Designing a nanobody against a DUF4432 domain-containing protein

The target is a DUF4432 domain-containing protein from Gammaproteobacteria, and the sequence used here may be one domain of it. Its binding site is built mostly from loops and strands and mixes acidic side chains with aromatic ones.

Target sequence: MSPVATASALHDVLTNHADYPHDYQIIYHSNFGKPILEEGARFLAPISSISPFNDYAKAGLKTWQTYAGPTKGFDEMVFNIQPLADDNHQTLAAVVNKAGDKGASIQFDTRQLPVLTLWKNTDTEKQGYVTGIEPGTSYAYPVTIEREQKRVKQLQPGASTQFDLTYTLLHSSEQVADVEKKIAAIQGDTKVTEDETPIAKE

Starting nanobody (VHH) sequence: QVQLVESGGGLVQAGGSLRLSCAASGSTVSKLYVGWYRQAPGKQRDFLAVIRRAGSLDYADSVKGRFTISRDNAKNTAYLQMNSLKVEDTAVYYCAALFSVRLATEYWGQGTQVTVSS

This is the structural model for those sequences.
Amino acid sequence: MSPVATASALHDVLTNHADYPHDYQIIYHSNFGKPILEEGARFLAPISSISPFNDYAKAGLKTWQTYAGPTKGFDEMVFNIQPLADDNHQTLAAVVNKAGDKGASIQFDTRQLPVLTLWKNTDTEKQGYVTGIEPGTSYAYPVTIEREQKRVKQLQPGASTQFDLTYTLLHSSEQVADVEKKIAAIQGDTKVTEDETPIAKE
Amino acid sequence: QVQLVESGGGLVQAGGSLRLSCAASGSTVSKLYVGWYRQAPGKQRDFLAVIRRAGSLDYADSVKGRFTISRDNAKNTAYLQMNSLKVEDTAVYYCAALFSVRLATEYWGQGTQVTVSS
Repeated sequence: MSPVATASALHDVLTNHADYPHDYQIIYHSNFGKPILEEGARFLAPISSISPFNDYAKAGLKTWQTYAGPTKGFDEMVFNIQPLADDNHQTLAAVVNKAGDKGASIQFDTRQLPVLTLWKNTDTEKQGYVTGIEPGTSYAYPVTIEREQKRVKQLQPGASTQFDLTYTLLHSSEQVADVEKKIAAIQGDTKVTEDETPIAKE
Repeated sequence: QVQLVESGGGLVQAGGSLRLSCAASGSTVSKLYVGWYRQAPGKQRDFLAVIRRAGSLDYADSVKGRFTISRDNAKNTAYLQMNSLKVEDTAVYYCAALFSVRLATEYWGQGTQVTVSS
């Protein structure tokens, strides 16, 4: 077992230095590829609901937990997720390989980043075989939709907000199992709602 | 920087046909999602059709069977073929493009007017 830390912490502070209130949104585009990503790799997170970003992604909704191998003619599939969190508002999401002995996890605070975007781009390796696990203040819709949905935040003059994320590399089945246990504990008895209706069609 | 220029709008009688073009510059059209939208006075902008980077298509129910989206990679242009036009199709038609649905940046054309007379 390695006692050495395999984690990296990110602490971002956003400050409104203007004299007027300003809107803000942020999405952390955390991308993962090989050797973690492969046919049979899994996406893991405690979630209350998942829906396709658009009509195209509906075809991938029932298999949101798993990744296909590199697929010629594949176009991206994107999913909107409402993550669950523990009593301290902490949650995590992960991608793990098929064998369950390699992975990466992202821990974040749902008060800071209340939504999660899952990006699947299982195209050919030359075109980009990659997934995104993307905590954010909002989904990736145009700002007019996000404002209507009350996901656009505002900072008063002189105010600050912060975003804290911890990225962890998982090097063993024991480390992967620990992540699975944390996710299961947060999930509890809450059933995942798979909502086939996207917020916008395109 | 991607730029889009629509053309092909105009006046047409009900039951007629029109083909709109969306000429792209700053990127090859095959790297983009290209969609067509319309907005009638006093109404919200409506989605009509999309051609995705890999070539798959989708249409709004209101135009299925009447409108066809396509692209010509050699001309770096997307098209909207509109058949069996109705007075209620009168609107400003826009093309829009983006590299990925999960990125914030969208590129929009200036729009072209389509007027369907009875």

Residues are numbered sequentially along each chain, not by an antibody scheme. Every structure and binding outcome here is a prediction, and nothing has been measured. All mutations are in the binder, whose variable loops are CDR1, CDR2 and CDR3. Each mutant is made from the best design so far and compared with it.

1. Problem: Arg52 in CDR2 forms a salt bridge with target Glu202. What does Arg52→Gly do? Solution: The prediction is about level, so Arg52 stays. Glycine gives up the bridge and only grazes target Asp75, which suggests that this charge pair contributes little overall.

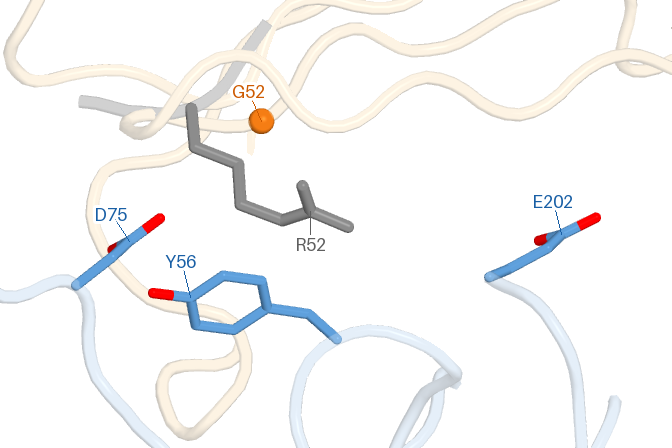
Arg52→Gly with target Tyr56, Asp75 and Glu202, showing the old side chain in gray, the new residue in orange and the target's residues in blue. In every panel, a dashed line is a polar contact in that particular model; the description keeps to bonds found in a majority of the models.

2. Problem: Ser100 in CDR3 hydrogen-bonds to target Glu76. How does Ser100→Ala fare? Solution: The modelled interface deteriorates, and serine is kept. Alanine hardly reaches Glu76, and binder Arg53 loses its salt bridge to that residue, although binder Arg102 gains a hydrogen bond to target His29. The serine hydroxyl probably helps organize the polar contacts around Glu76.

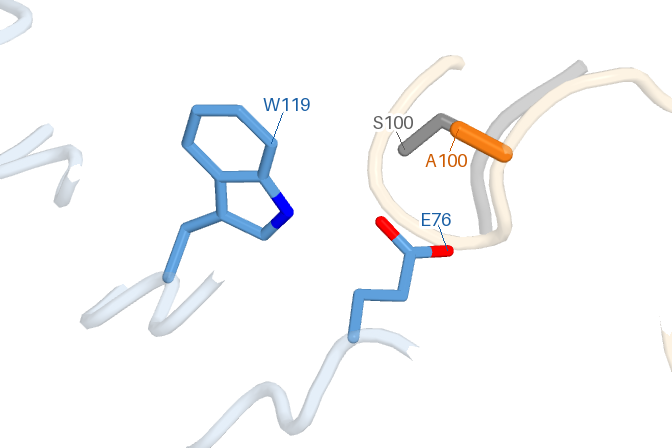
Ser100→Ala with target Glu76 and Trp119.

3. Problem: Val101 in CDR3 rests against target Phe53 and makes a backbone hydrogen bond with target Glu76. What follows from Val101→Ser? Solution: The mutant comes out far behind in the prediction and is dropped. It cannot be placed reliably on the target, perhaps because a small polar side chain offers the phenylalanine ring too little nonpolar surface.

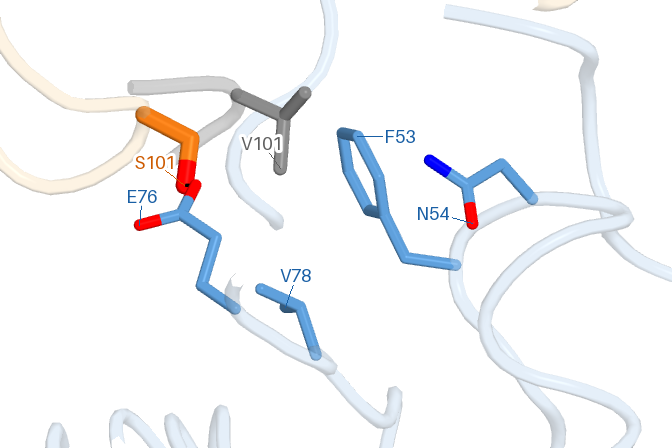
Val101→Ser with target Phe53, Asn54, Glu76 and Val78.

4. Problem: What if the same valine, beside target Phe53, undergoes Val101→Thr? Solution: A much weaker binder is expected, so valine remains. Again no dependable binding arrangement emerges. Threonine has nearly valine's shape but swaps a methyl for a hydroxyl, pointing to a need for nonpolar character close to the backbone.

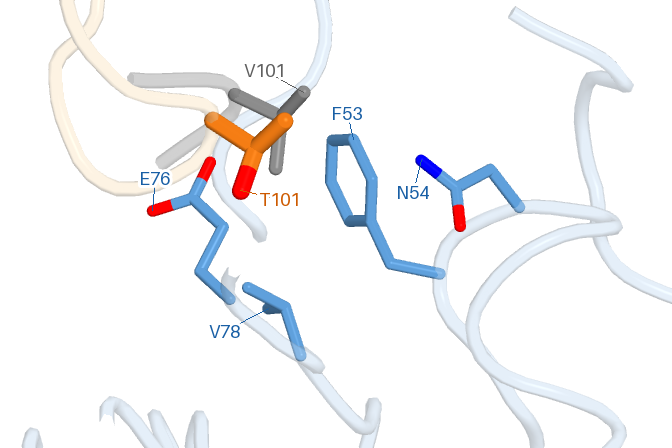
Val101→Thr, laid onto the earlier design's pose, with target Phe53, Asn54, Glu76 and Val78.

5. Problem: Tyr33 in CDR1 lies against target Glu76 and hydrogen-bonds to it. What is the effect of Tyr33→Pro? Solution: The modelled interface deteriorates sharply, and the mutation is discarded. The binder's placement becomes uncertain. Proline restricts the backbone and lacks an amide hydrogen, so it may distort the local fold.

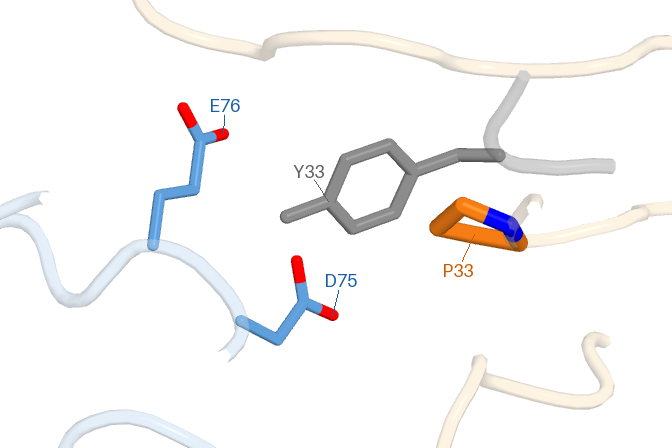
Tyr33→Pro with target Asp75 and Glu76.

6. Problem: Leu98 in CDR3 has no consistent contact with the target. Does Leu98→Arg matter? Solution: This mutant comes out ahead in the prediction and becomes the best design so far. Arg98 hydrogen-bonds to the backbone of target Ala140, and binder Leu103 now meets target His29. Arginine's length and hydrogen-bond donors probably let it use a backbone carbonyl that leucine cannot.

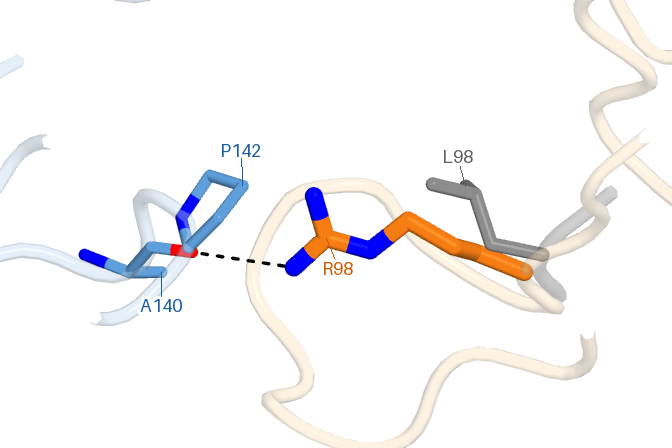
Leu98→Arg with target Ala140 and Pro142.

7. Problem: Gly55 in CDR2 just brushes target Asp75. What happens with Gly55→Ile? Solution: The mutant is expected to be a weaker binder, so glycine stays. Isoleucine finds no lasting partner. Binder Ala54 and Arg98 lose their hydrogen bonds to target Asp75 and Ala140 respectively, and binder Phe47 leaves target Glu202. A branched residue may disfavor a loop shape that glycine allows.

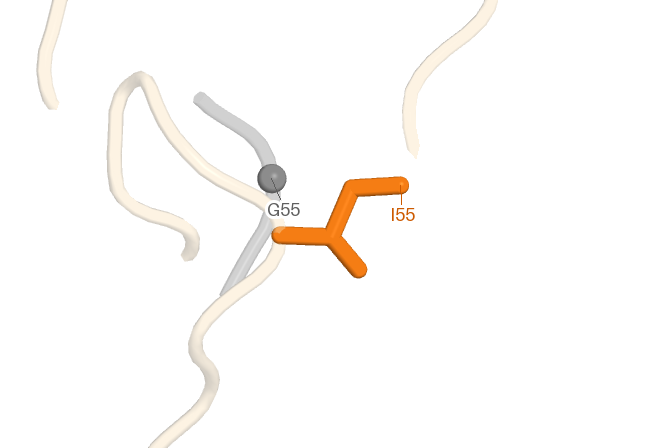
Gly55→Ile, with no target residue near enough to be drawn.

8. Problem: Tyr33 still offers packing and a hydrogen bond to target Glu76. How does Tyr33→Val compare? Solution: The modelled interface improves greatly, and Val33 is carried forward with Arg98. Valine scarcely contacts Glu76, but binder Arg52 now packs against target Asp75, while binder Gly55 and Ser56 gain backbone hydrogen bonds to it. The benefit seems indirect: a smaller residue, without proline's backbone constraints, may let CDR2 settle around Asp75.

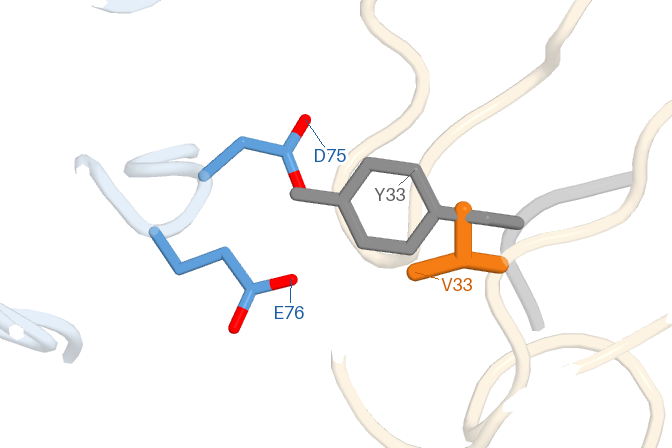
Tyr33→Val with target Asp75 and Glu76.

9. Problem: Arg52 now touches target Tyr56 and Asp75 and keeps its salt bridge to target Glu202. What does Arg52→Ile change? Solution: The prediction hardly moves, and arginine is retained. Isoleucine still touches Tyr56. Among other shifts, binder Tyr37 gains a hydrogen bond to Glu202 and binder Arg53 a salt bridge to Asp75, while binder Arg53 and Gly55 lose backbone hydrogen bonds to Asp75. Gains and losses apparently cancel.

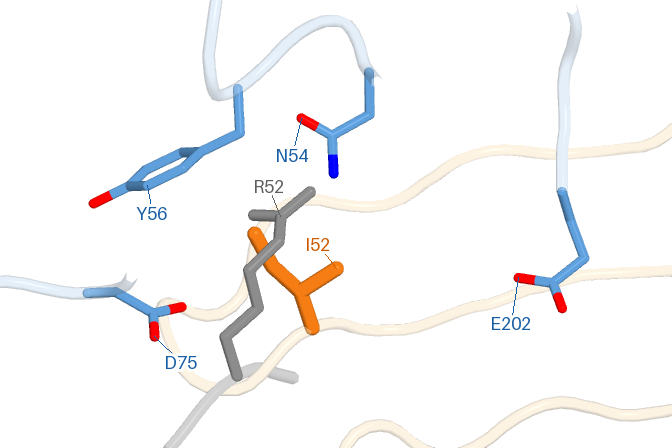
Arg52→Ile with target Asn54, Tyr56, Asp75 and Glu202.

10. Problem: Asp58 in CDR2 sits near the like charges of target Asp55 and Glu202. What comes of Asp58→Tyr? Solution: Predicted binding is about the same, and the mutation is not kept. Tyrosine removes the negative charge and lies against target Asp55, Lys201 and Glu202, while binder Val101 loses contact with target Val78. The apparent repulsion may cost little.

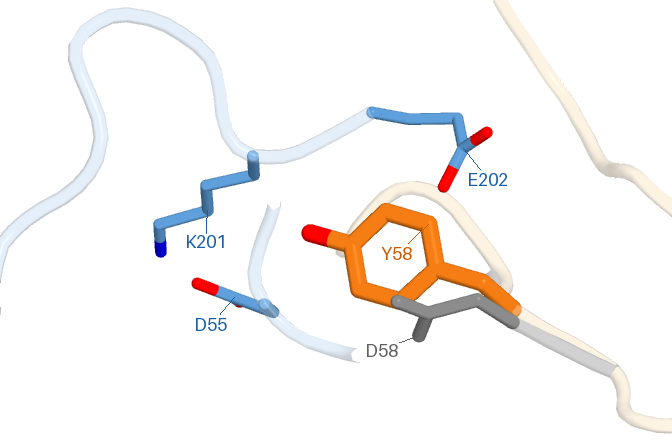
Asp58→Tyr with target Asp55, Lys201 and Glu202.

11. Problem: Asp58→Arg reverses the charge beside those same target acids. How does it fare? Solution: The two designs are roughly tied in the prediction, so Asp58 remains. Arginine forms salt bridges with target Asp55 and Glu202 but also approaches the positive target Lys201. With acidic, aromatic and basic residues performing alike, this position seems to have little influence.

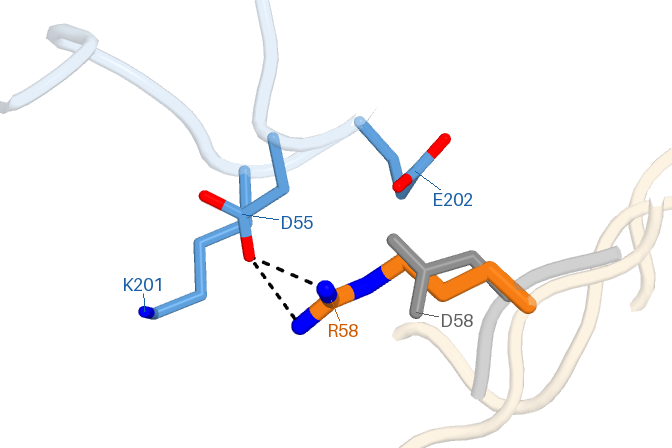
Asp58→Arg with target Asp55, Lys201 and Glu202.

12. Problem: Ser56 in CDR2 touches target Tyr56 and makes both backbone and side-chain hydrogen bonds with target Asp75. What does Ser56→Arg do? Solution: It falls far behind in the prediction and is set aside. Arginine still touches Tyr56 but trades those hydrogen bonds for a salt bridge. Binder Arg53 also loses its backbone bond to Asp75, and binder Arg52 and Phe47 lose packing against target Tyr56 and Glu202 respectively. The long side chain probably disrupts a close fit that charge attraction cannot replace.

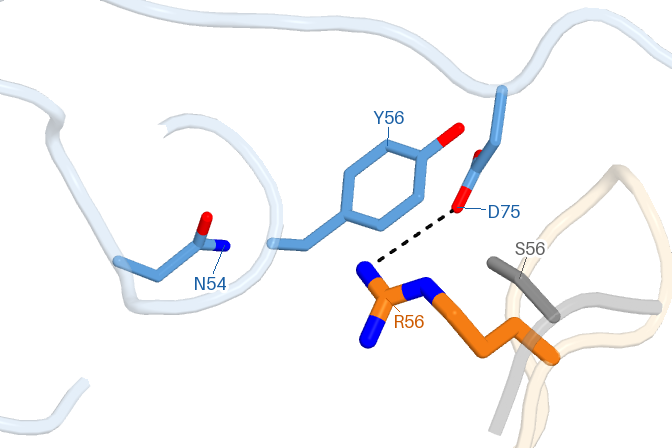
Ser56→Arg with target Asn54, Tyr56 and Asp75.

13. Problem: Val101 now nestles against target Phe53, Glu76 and Val78, with a backbone hydrogen bond to Glu76. What about Val101→Tyr? Solution: A stronger binder is expected, and Tyr101 joins Val33 and Arg98 in the best design so far. Tyrosine keeps those contacts and adds a hydrogen bond to target Glu202. Binder Arg102 gains contacts with target His29, and binder Glu106 with target Pro142, though some packing is lost elsewhere. The ring plausibly preserves nonpolar contact while carrying its hydroxyl out to a partner.

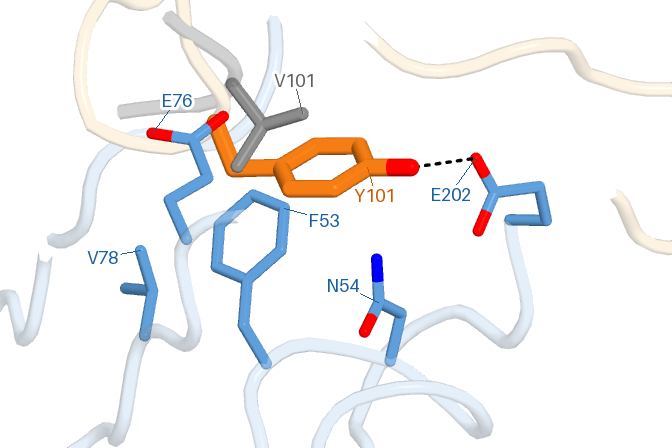
Val101→Tyr with target Phe53, Asn54, Glu76, Val78 and Glu202.

14. Problem: Arg98 hydrogen-bonds to the backbone of target Ala140. What happens when Arg98→Leu restores the starting residue? Solution: The modelled interface deteriorates severely, so arginine stays. No reliable complex is predicted, even though the starting design docks with leucine here. The mutations adopted since may have increased the reliance on arginine, but the contacts do not show how.

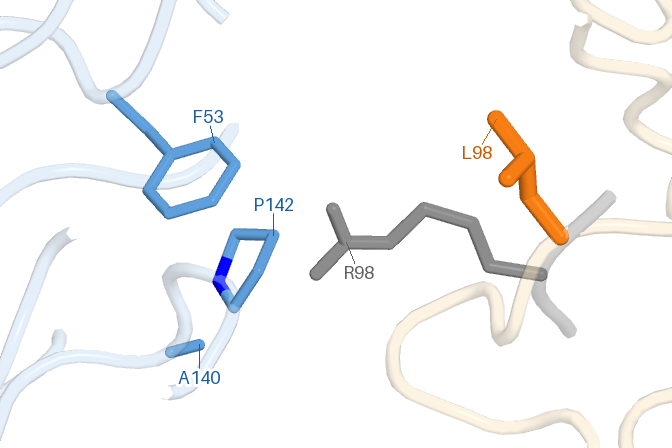
Arg98→Leu with target Phe53, Ala140 and Pro142.

15. Problem: Leu103 in CDR3 leans on target His29. How does Leu103→Trp compare? Solution: Expected binding is essentially unchanged, and leucine is kept. Tryptophan meets the same histidine and finds no new partner, so its extra bulk appears to go unused.

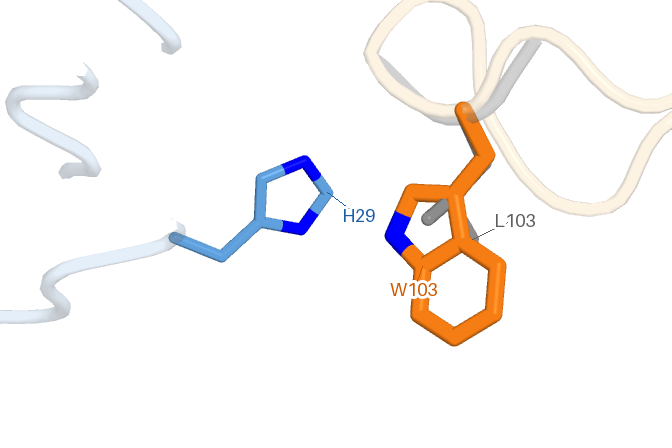
Leu103→Trp with target His29.

16. Problem: Arg98 retains its bond to the backbone of target Ala140. What is the result of Arg98→Ile? Solution: This mutant is expected to be a far weaker binder and is dropped. Its position on the target is unresolved. Like leucine, isoleucine has no side-chain donor, which supports the inference that the hydrogen bond matters.

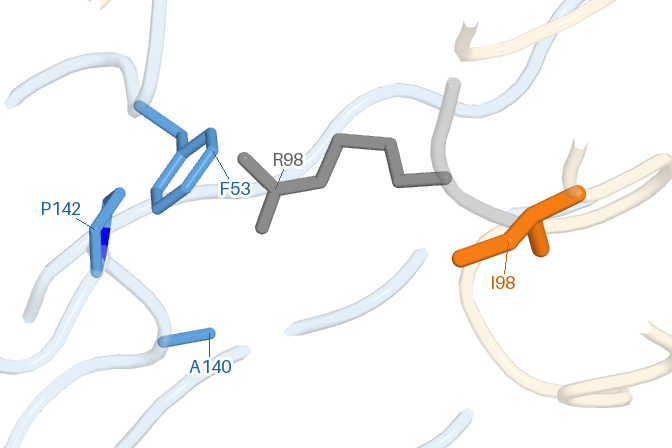
Arg98→Ile with target Phe53, Ala140 and Pro142.

17. Problem: Ala104 in CDR3 touches target Ala140. What follows from Ala104→Leu? Solution: The prediction stays about even, so alanine remains. Leucine reaches target Gln25 and Ile27 as well as Ala140. Binder Ser56 regains contact with target Tyr56, while binder Asp58 again nears the like charge of target Glu202. The contacts do not clearly explain why the added packing brings no gain.

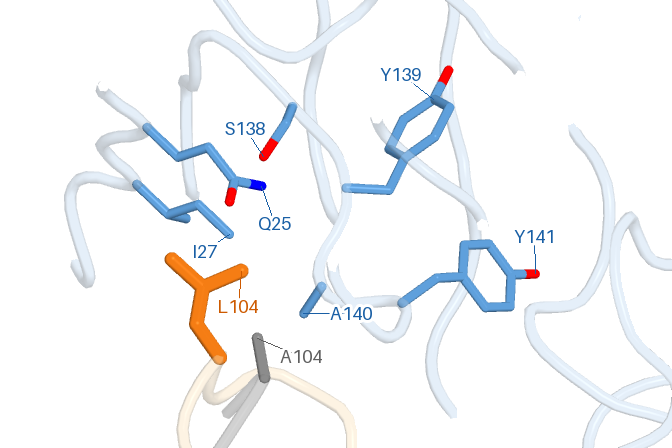
Ala104→Leu with target Gln25, Ile27, Ser138, Tyr139, Ala140 and Tyr141.

18. Problem: Ser56 makes backbone and side-chain hydrogen bonds with target Asp75. What does Ser56→Thr do? Solution: The modelled interface holds about steady, and serine stays. Threonine preserves both kinds of bond and adds packing against Asp75. A small hydroxyl-bearing residue seems to suit this spot, with or without the extra methyl.

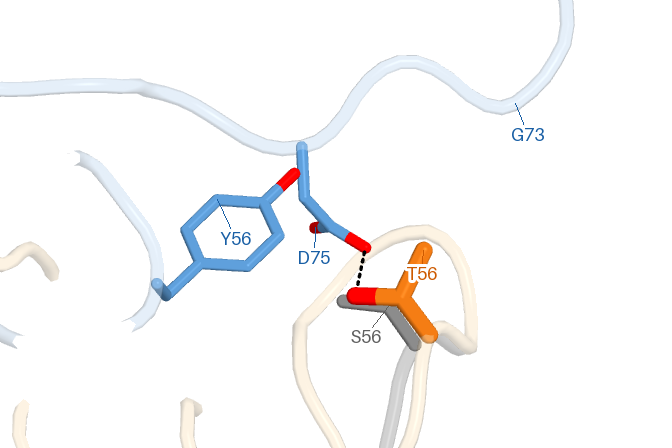
Ser56→Thr with target Tyr56, Gly73 and Asp75.

The best design overall is mutant 13, which carries Tyr33→Val, Leu98→Arg and Val101→Tyr. It comes out far ahead of the start in the prediction, and its interface is modelled with confidence.

Final sequence: QVQLVESGGGLVQAGGSLRLSCAASGSTVSKLVVGWYRQAPGKQRDFLAVIRRAGSLDYADSVKGRFTISRDNAKNTAYLQMNSLKVEDTAVYYCAARFSYRLATEYWGQGTQVTVSS

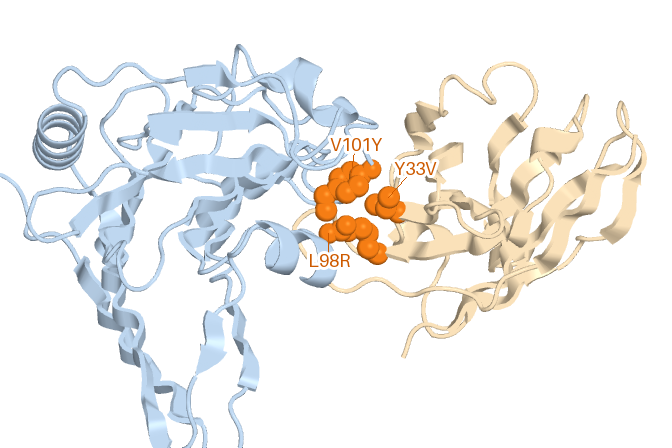
The final complex, with the target in pale blue, the binder in pale orange and the side chains that differ from the start as orange spheres.

The predictions favor a binder whose CDR2 fits closely around target Asp75, with backbone hydrogen bonds from positions 53 to 56. That fit goes with glycine at 55, serine or threonine at 56, and valine at 33 in CDR1. Target Glu76 is met by binder Arg53 and by the hydroxyl of binder Ser100, which is preferred to alanine.

In CDR3, they favor arginine at 98, reaching the backbone of target Ala140, and a side chain at 101 with nonpolar surface for target Phe53 and Val78. Tyrosine, which also reaches target Glu202, is the best of those tried. Binder Arg102 pairs with target Glu134 and lies against target His29 and Trp119, although neither it nor Arg53 is tested by mutation.

Binder positions 52, 58, 103 and 104 accept the substitutions tried without predicted gain, so extra bulk or a new salt bridge is no assurance of improvement. The choices that the predictions disfavor are proline at 33, isoleucine at 55, arginine at 56, aliphatic residues at 98, alanine at 100 and small polar residues at 101.